# Side-chain swaps in a helical minibinder against protein S100

Target, protein S100 from Passeriformes (perching birds), possibly a single domain: MPTETERCIESLLAVFQRYAGREGSSVTLSKREFRAFMDTELAAFTKNQKDPGVVDRMMKKLDMNSDGQLDFQEFLNLIGGIAVACHDSLILKSPNP

Starting design, an 89-residue minibinder: SPDMAEFKRKMAELLKNAENMTMDEAGEASNKVVDETKEKIKAQAEAEGISEDVVMDMIDGLYEFQMAFLRLVELMNRRKREEEARANQ

Modelled complex:
Amino acid sequence: MPTETERCIESLLAVFQRYAGREGSSVTLSKREFRAFMDTELAAFTKNQKDPGVVDRMMKKLDMNSDGQLDFQEFLNLIGGIAVACHDSLILKSPNP
Amino acid sequence: SPDMAEFKRKMAELLKNAENMTMDEAGEASNKVVDETKEKIKAQAEAEGISEDVVMDMIDGLYEFQMAFLRLVELMNRRKREEEARANQ
Repeated sequence: MPTETERCIESLLAVFQRYAGREGSSVTLSKREFRAFMDTELAAFTKNQKDPGVVDRMMKKLDMNSDGQLDFQEFLNLIGGIAVACHDSLILKSPNP
Repeated sequence: SPDMAEFKRKMAELLKNAENMTMDEAGEASNKVVDETKEKIKAQAEAEGISEDVVMDMIDGLYEFQMAFLRLVELMNRRKREEEARANQ
């Protein structure tokens, strides 16, 4: 039986593969695949976003080797940034300093 | 950065009322806080000669935090809907 952590890892792999497997290389995300990920998995943000360049800038910042593709580690850097921001938000929300 | 700390404080205050917000309301309220903070960052950058690249990095940090806020609101609303559905059985 997988532990909770193993299930989290499996889910992250599954999400990445769902979008990376659509075109070209199945081990990296193209710009089109990354935008599809953002529009589907982070729809609340992209639906309300008024800045047309934000997704492209996020990808450019995540793409450490500047090859126009995101590998799994670069993808996890985004997920980790969001997870840290969620954690920080919950701390700031707490009524007990 | 005092602008970032104030931004995070305002977003945390919105989060306290998140269960009473629709996703559209959360989007609008957080966009207002983001827009206010963007204007402060741009004004300070103009006054201090901060490069556009640094300004855009700061603005993108606001969006990352906004993504987290909207995800938390969505999770809280989902839990509330599930609790209400069970109570009506």

The site was largely helical. The target's Phe45, Val54, Met58 and Ile82 formed a hydrophobic patch, bordered by the Asn48–Asp51 loop and by the basic Arg57 and Lys61. The surface continued along a helix running through Ala85, Cys86 and Ser89 to Lys93. The binder's third helix supplied most of the starting contacts, while its first helix met the target around Ser89 to Lys93.

All structures and effects on binding were computed with a model, and none was measured. Each round made swaps in the best design so far, called the reference, and was judged against it.

## 1. A12M and L15M

In brief, A12M with L15M was predicted to be far worse. In the starting design, the binder's Ala12 had rested against the target's Leu92, and its Leu15 against Ser89 and Lys93. With longer, more flexible methionines at both positions, no reliable bound structure emerged, so their contacts could not be assessed. The starting design remained the reference.

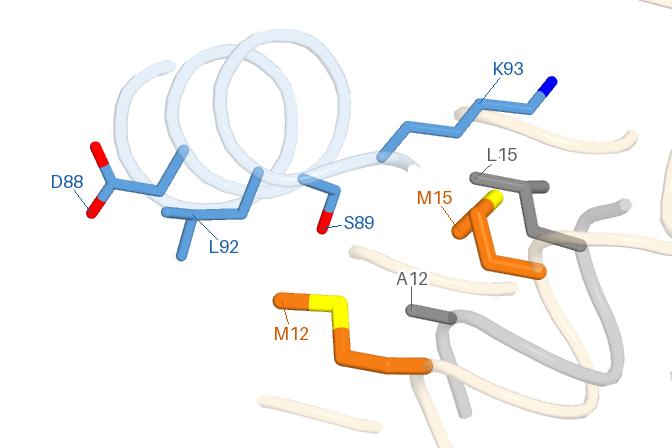
A12M and L15M beside the target's Asp88, Ser89, Leu92 and Lys93, with old side chains in gray, new ones in orange and target residues in blue. Here and below, any dashes link polar atoms that lie close in one sampled model; the text goes by what most predictions agree on, which may be fewer bonds.

## 2. N31Y, Y63L and E64D

The main finding for N31Y, Y63L and E64D was a much weaker predicted interaction. The binder's Asn31 had hydrogen-bonded to the backbone of the target's Asn48, and Glu64 had touched Gly81. Tyr63 had lain against the target's Phe45, Gln49, Asp51 and Val54, also hydrogen-bonding to Asp51. Leucine cannot make that side-chain bond, a plausible cost, but the variant could not be placed with confidence and no swap was isolated. All were discarded.

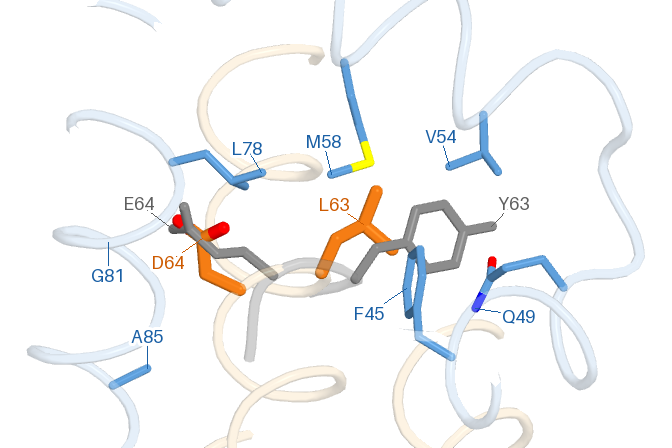
Y63L and E64D near the target's Phe45, Gln49, Val54, Met58 and Gly81.

## 3. E64L, M67P and A68L

Against the reference, E64L, M67P and A68L likely lost on predicted binding, by a wide margin. The binder's Met67 had reached the target's Phe45, Met58 and Ile82, flanked by Glu64 on Gly81 and Ala68 on Ala85 and Cys86. No dependable complex was obtained, and the swaps were dropped. Proline lacks a backbone amide hydrogen and may have distorted the third helix, although either leucine could also have contributed.

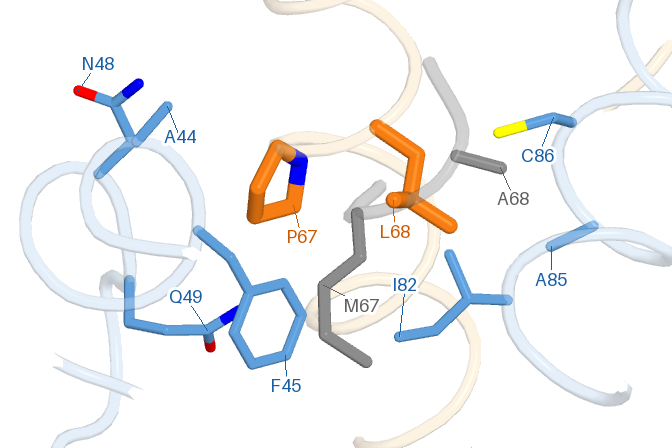
M67P and A68L with the target's Phe45, Ile82, Ala85 and Cys86.

## 4. K38I, E64V and M67I

K38I, E64V and M67I were predicted to leave the design a far better binder. Binder position 64 moved its contact from the target's Gly81 to Ile82. Ile67 kept Phe45 and Ile82, exchanging Met58 for Leu42, while position 38 had no consistent target contact before or after. Replacing a carboxylate and a flexible methionine with compact, branched hydrocarbons probably suited this nonpolar patch, though the credit could not be divided. This variant became the reference.

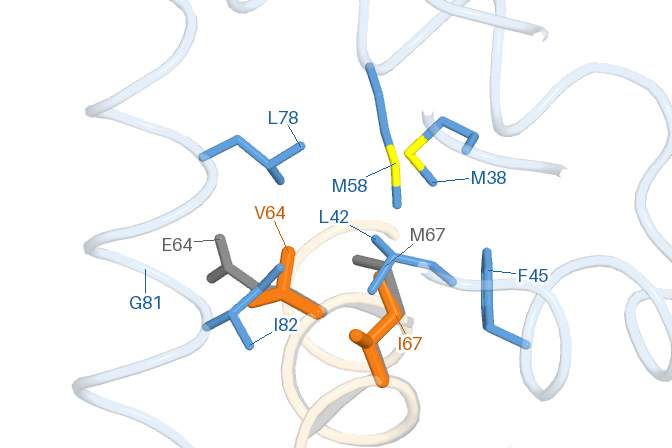
M67I and E64V among the target's Leu42, Phe45, Met58, Gly81 and Ile82.

## 5. A12Y, Y63D and Q66A

For A12Y, Y63D and Q66A, the computed call was far worse. The binder's Ala12 had touched the target's Leu92, and both Tyr63 and Gln66 had leaned on Phe45. The variant yielded no trustworthy binding arrangement and was set aside. Aspartate at 63 removed an aromatic ring and may have brought a negative charge near the target's Asp51, but the other swaps remained possible causes.

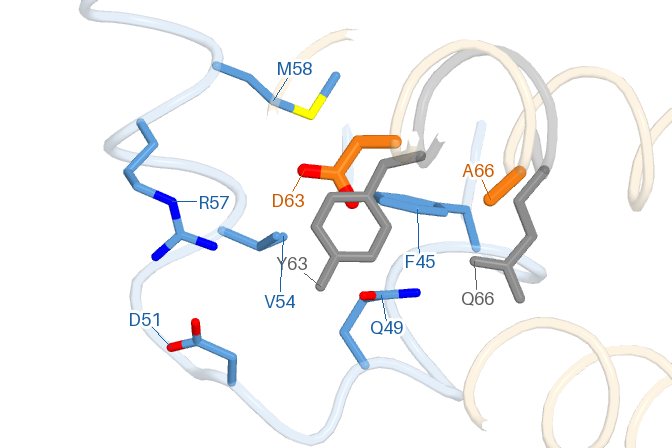
Y63D and Q66A near the target's Phe45, Gln49, Asp51 and Val54.

## 6. M56Y and A68D

Summed up, the prediction for M56Y with A68D was much worse. The binder's Tyr56 still lay against the target's Arg57 but lacked the backbone hydrogen bond that had linked Met56 to Lys61. Asp68 kept Ala85 and Cys86, reached Ile82 and hydrogen-bonded to the Cys86 backbone, while the binder's Leu72 lost Leu90. The cost of putting a larger, charged group against a mostly nonpolar surface may have outweighed the added contacts. Neither swap was kept.

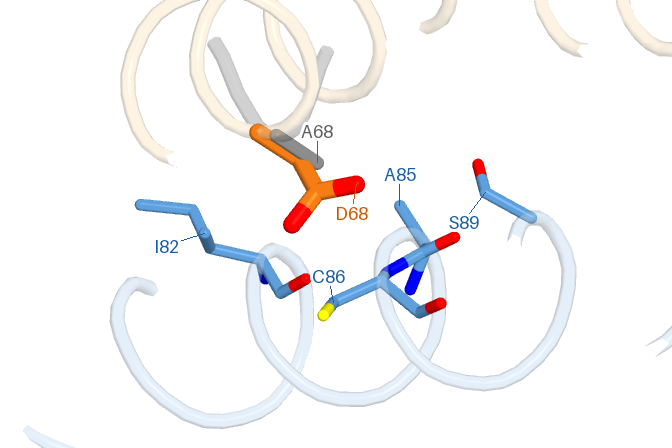
A68D against the target's Ile82, Ala85, Cys86 and Ser89.

## 7. F65W

The essential point about F65W was that it strengthened the predicted interaction. The binder's Phe65 had covered the target's Ala85 and Ser89, and tryptophan retained both while extending to Asp88 and Leu92. The larger ring system probably buried more of this helix face. As the only swap, it accounted for the gain, and it entered the reference.

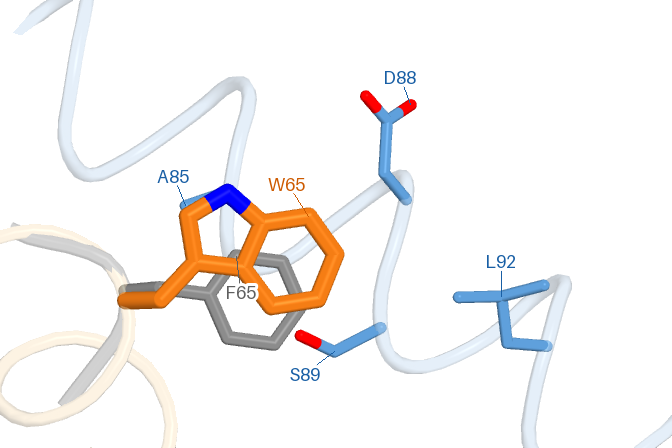
F65W beside the target's Ala85, Asp88, Ser89 and Leu92.

## 8. A68L

Compared with the reference, A68L was the likely loser on computed binding, and heavily so. The binder's Ala68 had sat against the target's Ala85 and Cys86, and leucine alone was enough to prevent a credible bound model. The helices probably approached too closely here for a larger side chain, consistent with rounds 3 and 6. Alanine was retained.

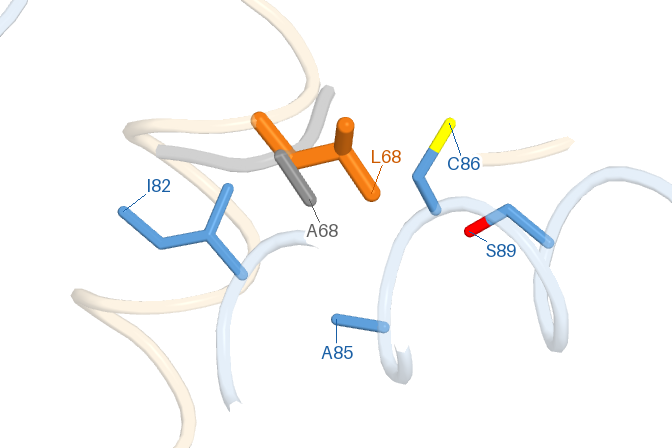
A68L with the target's Ile82, Ala85, Cys86 and Ser89.

## 9. L15F, M56Y and L70A

L15F, M56Y and L70A were expected to make the design a much poorer binder. The binder's Phe15 kept the target's Lys93 but shifted from Ser89 to Leu90, and Tyr56 stayed on Arg57. Where Leu70 had covered Ala44 and Phe45, alanine only grazed Ala44. Elsewhere, the binder's Met76 lost Lys93 and its Asp24 gained a salt bridge to Lys47. Reduced cover of Phe45 and the shift at 15 were both plausible costs. The reference stood.

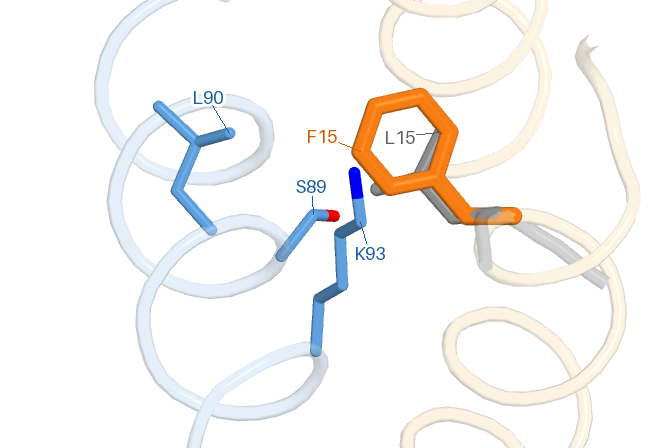
L15F near the target's Ser89, Leu90 and Lys93.

## 10. L15M

The modelled verdict on L15M was far worse. Methionine at binder position 15 kept the target's Lys93 but lost Ser89, and the binder's Met76 also came away from Lys93. Since both side chains are hydrophobic and similar in size, leucine's branched shape was probably what mattered. The swap was rejected, and it may explain much of the result in round 1.

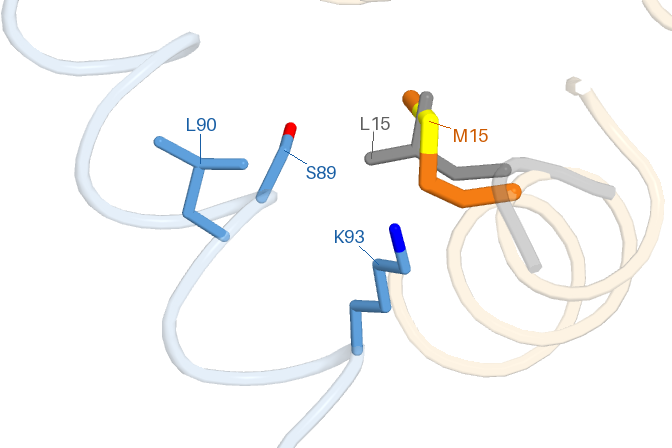
L15M near the target's Ser89, Leu90 and Lys93.

## 11. L15N and K16N

Put briefly, L15N with K16N was computed to be far worse. Both binder asparagines still touched the target's Lys93, but position 15 no longer reached Ser89. The binder's Leu72 and Met76 also lost Leu90 and Lys93, respectively. Short polar side chains may have supported this end of the interface poorly, and the pair was not carried forward.

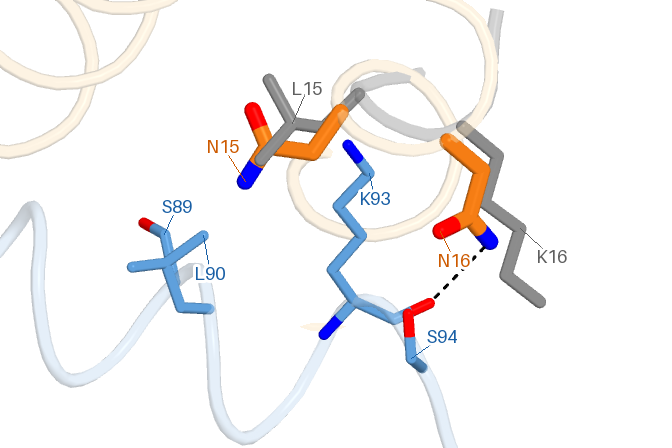
L15N and K16N with the target's Ser89, Leu90, Lys93 and Ser94.

## 12. V64I and R71T

The key result for V64I with R71T was a stronger predicted interaction. The binder's Val64 had rested on the target's Ile82, whereas isoleucine brushed lightly against Met58, Leu78, Gly81, Ile82 and Ala85. Arg71 had made no lasting contact, but threonine settled against the target's Cys86. Broader nonpolar coverage, the new contact or both could have produced the gain. Both swaps joined the reference.

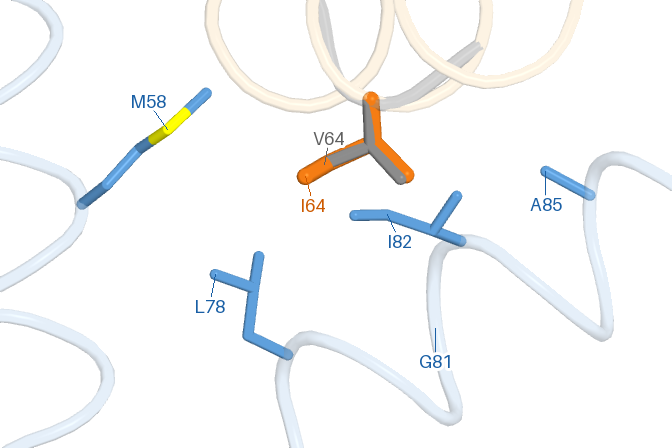
V64I among the target's Met58, Leu78, Gly81, Ile82 and Ala85.

## 13. L15K and L72F

Set against the reference, L15K with L72F likely lost a great deal of predicted binding. The binder's Lys15 hydrogen-bonded to the backbone of the target's Ser89, in place of leucine's packing on Ser89 and Lys93. Phe72 held Leu90 but gave up Cys86, and the binder's Lys16 and Trp65 lost Lys93 and Ala85, respectively. The hydrogen bond apparently could not compensate for the looser fit. Both leucines stayed.

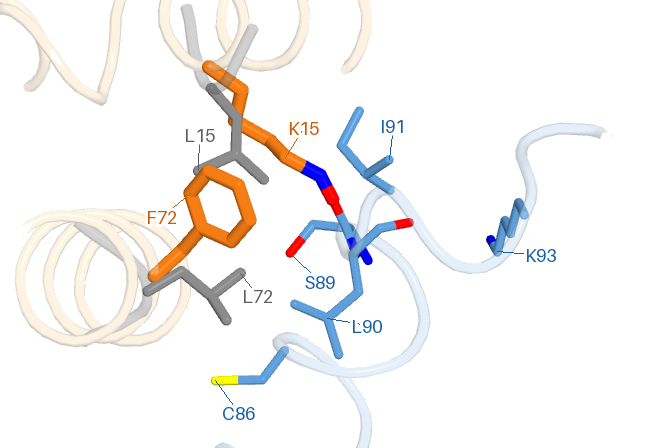
L15K and L72F beside the target's Cys86, Ser89, Leu90 and Lys93.

## 14. I67F and L70W

I67F and L70W were predicted to yield a far poorer binder. Like isoleucine, the binder's Phe67 touched the target's Leu42, Phe45 and Ile82, while Trp70 kept Ala44 and Phe45 and added Asn48. However, the binder's Gln66 lost Phe45, and its Asp60 came close to the like-charged Asp51 of the target. The bulky rings may have shifted the helix unfavorably. Neither was adopted.

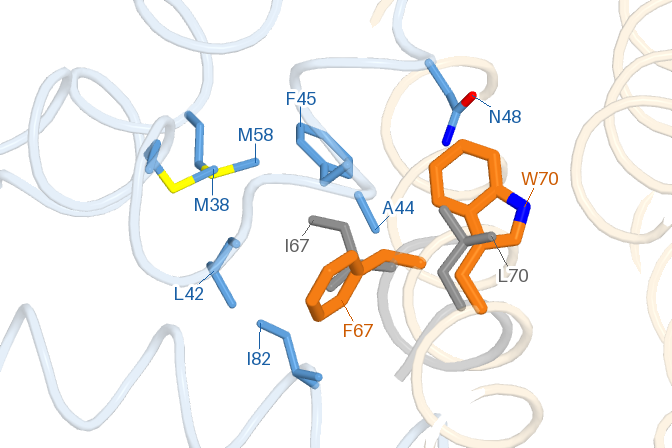
I67F and L70W around the target's Leu42, Ala44, Phe45, Asn48 and Ile82.

## 15. N77Q

On N77Q, the computed call was essentially no difference. Neither amide at binder position 77 made steady contact with the target, as might be expected for a neutral swap. The binder's Trp65 gained a hydrogen bond to the target's Ser89 and lost Leu92, with no evident net effect. The reference kept asparagine.

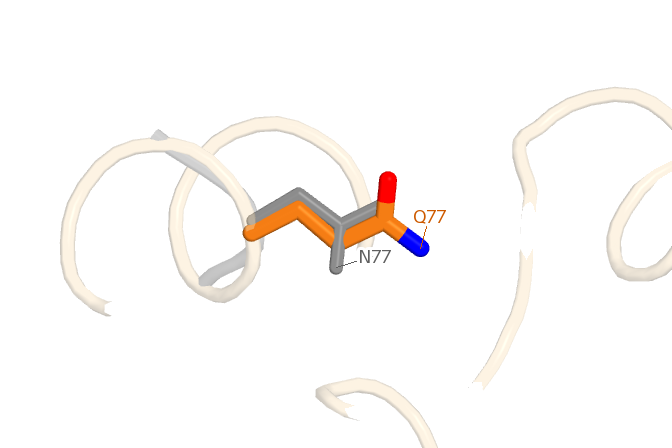
N77Q, with no target residue close enough to be drawn.

## 16. L15F, D57E and Q66H

In short, L15F, D57E and Q66H were modelled as much worse. The binder's Glu57 preserved the salt bridge to the target's Lys61, and His66 preserved contact with Phe45. Phe15 again traded Ser89 for Leu90 while keeping Lys93. Elsewhere, the binder's Ile67 gained Met58 and its Tyr63 lost packing on Asp51. Earlier rounds made position 15 the leading suspect, though it was not isolated here. The swaps were discarded.

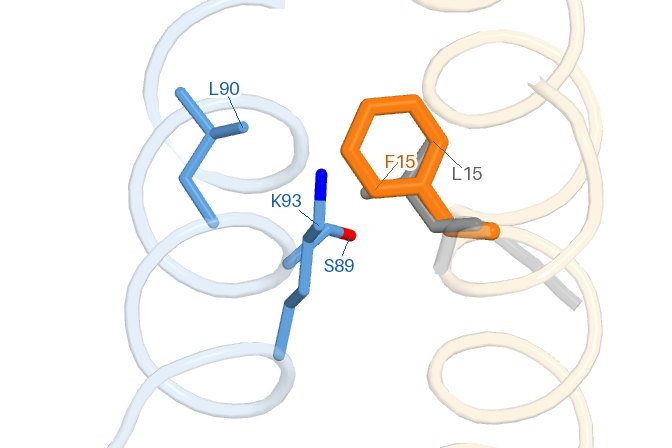
L15F with the target's Ser89, Leu90 and Lys93.

## 17. L15A and W65F

The point to note about L15A with W65F was that it weakened the predicted interaction. The binder's Ala15 reached only the target's Lys93, which Lys16 no longer touched. Phe65 held Ala85 but lost tryptophan's contacts with Asp88, Ser89 and Leu92. Both smaller side chains probably left this helix less covered, although the contacts did not explain why the decline was milder than for L15M alone. The reference was unchanged.

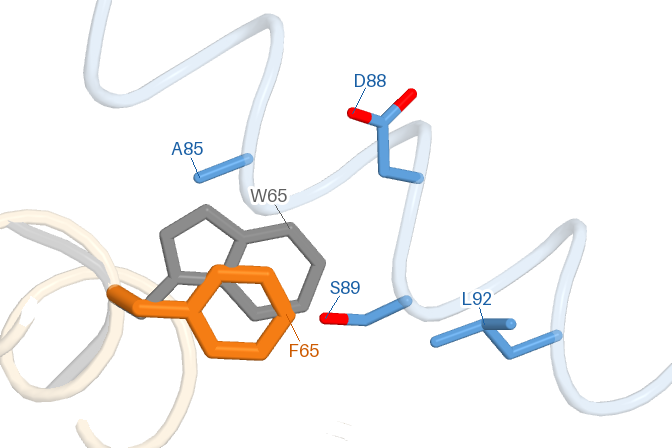
W65F beside the target's Ala85, Asp88, Ser89 and Leu92.

## The final design and what the target favors

The best design was the reference established in round 12: SPDMAEFKRKMAELLKNAENMTMDEAGEASNKVVDETIEKIKAQAEAEGISEDVVMDMIDGLYIWQIAFLTLVELMNRRKREEEARANQ

It differed from the start by K38I, E64I, F65W, M67I and R71T. It was predicted to bind far better than the starting design, with a confidently modelled interface.

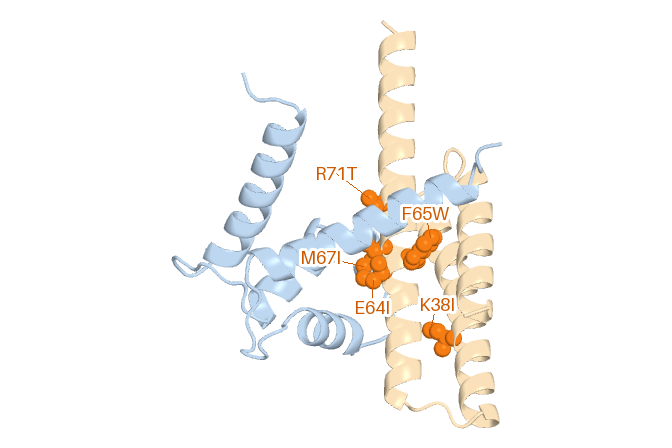
The whole final complex, with the target in pale blue, the binder in pale orange and side chains that differ from the start as orange spheres.

The predictions favored a closely fitted, largely nonpolar face on the binder's third helix. Single swaps gave the firmest guidance: tryptophan at 65 to cover the target's helix from Ala85 to Leu92, a small alanine at 68 against Ala85 and Cys86, and leucine at 15 on the first helix against Ser89 and Lys93.

Combined swaps supported branched aliphatic side chains at binder positions 64 and 67, by the target's Ile82 and Phe45, and threonine at 71 against Cys86. With less certainty, they favored keeping Tyr63 for its ring and its hydrogen bond to the target's Asp51, and keeping Leu70 and Leu72. The binder's Asp57 and Asp60 complemented the target's Lys61 and Arg57, although removing their charge was never tested.

The predictions argued against replacing Leu15 or enlarging Ala68, and more tentatively against proline within the third helix, aspartate at 63 and paired bulky aromatics at 67 and 70. Added contacts or hydrogen bonds did not by themselves ensure better predicted binding, which appeared to depend on each side chain fitting the space available.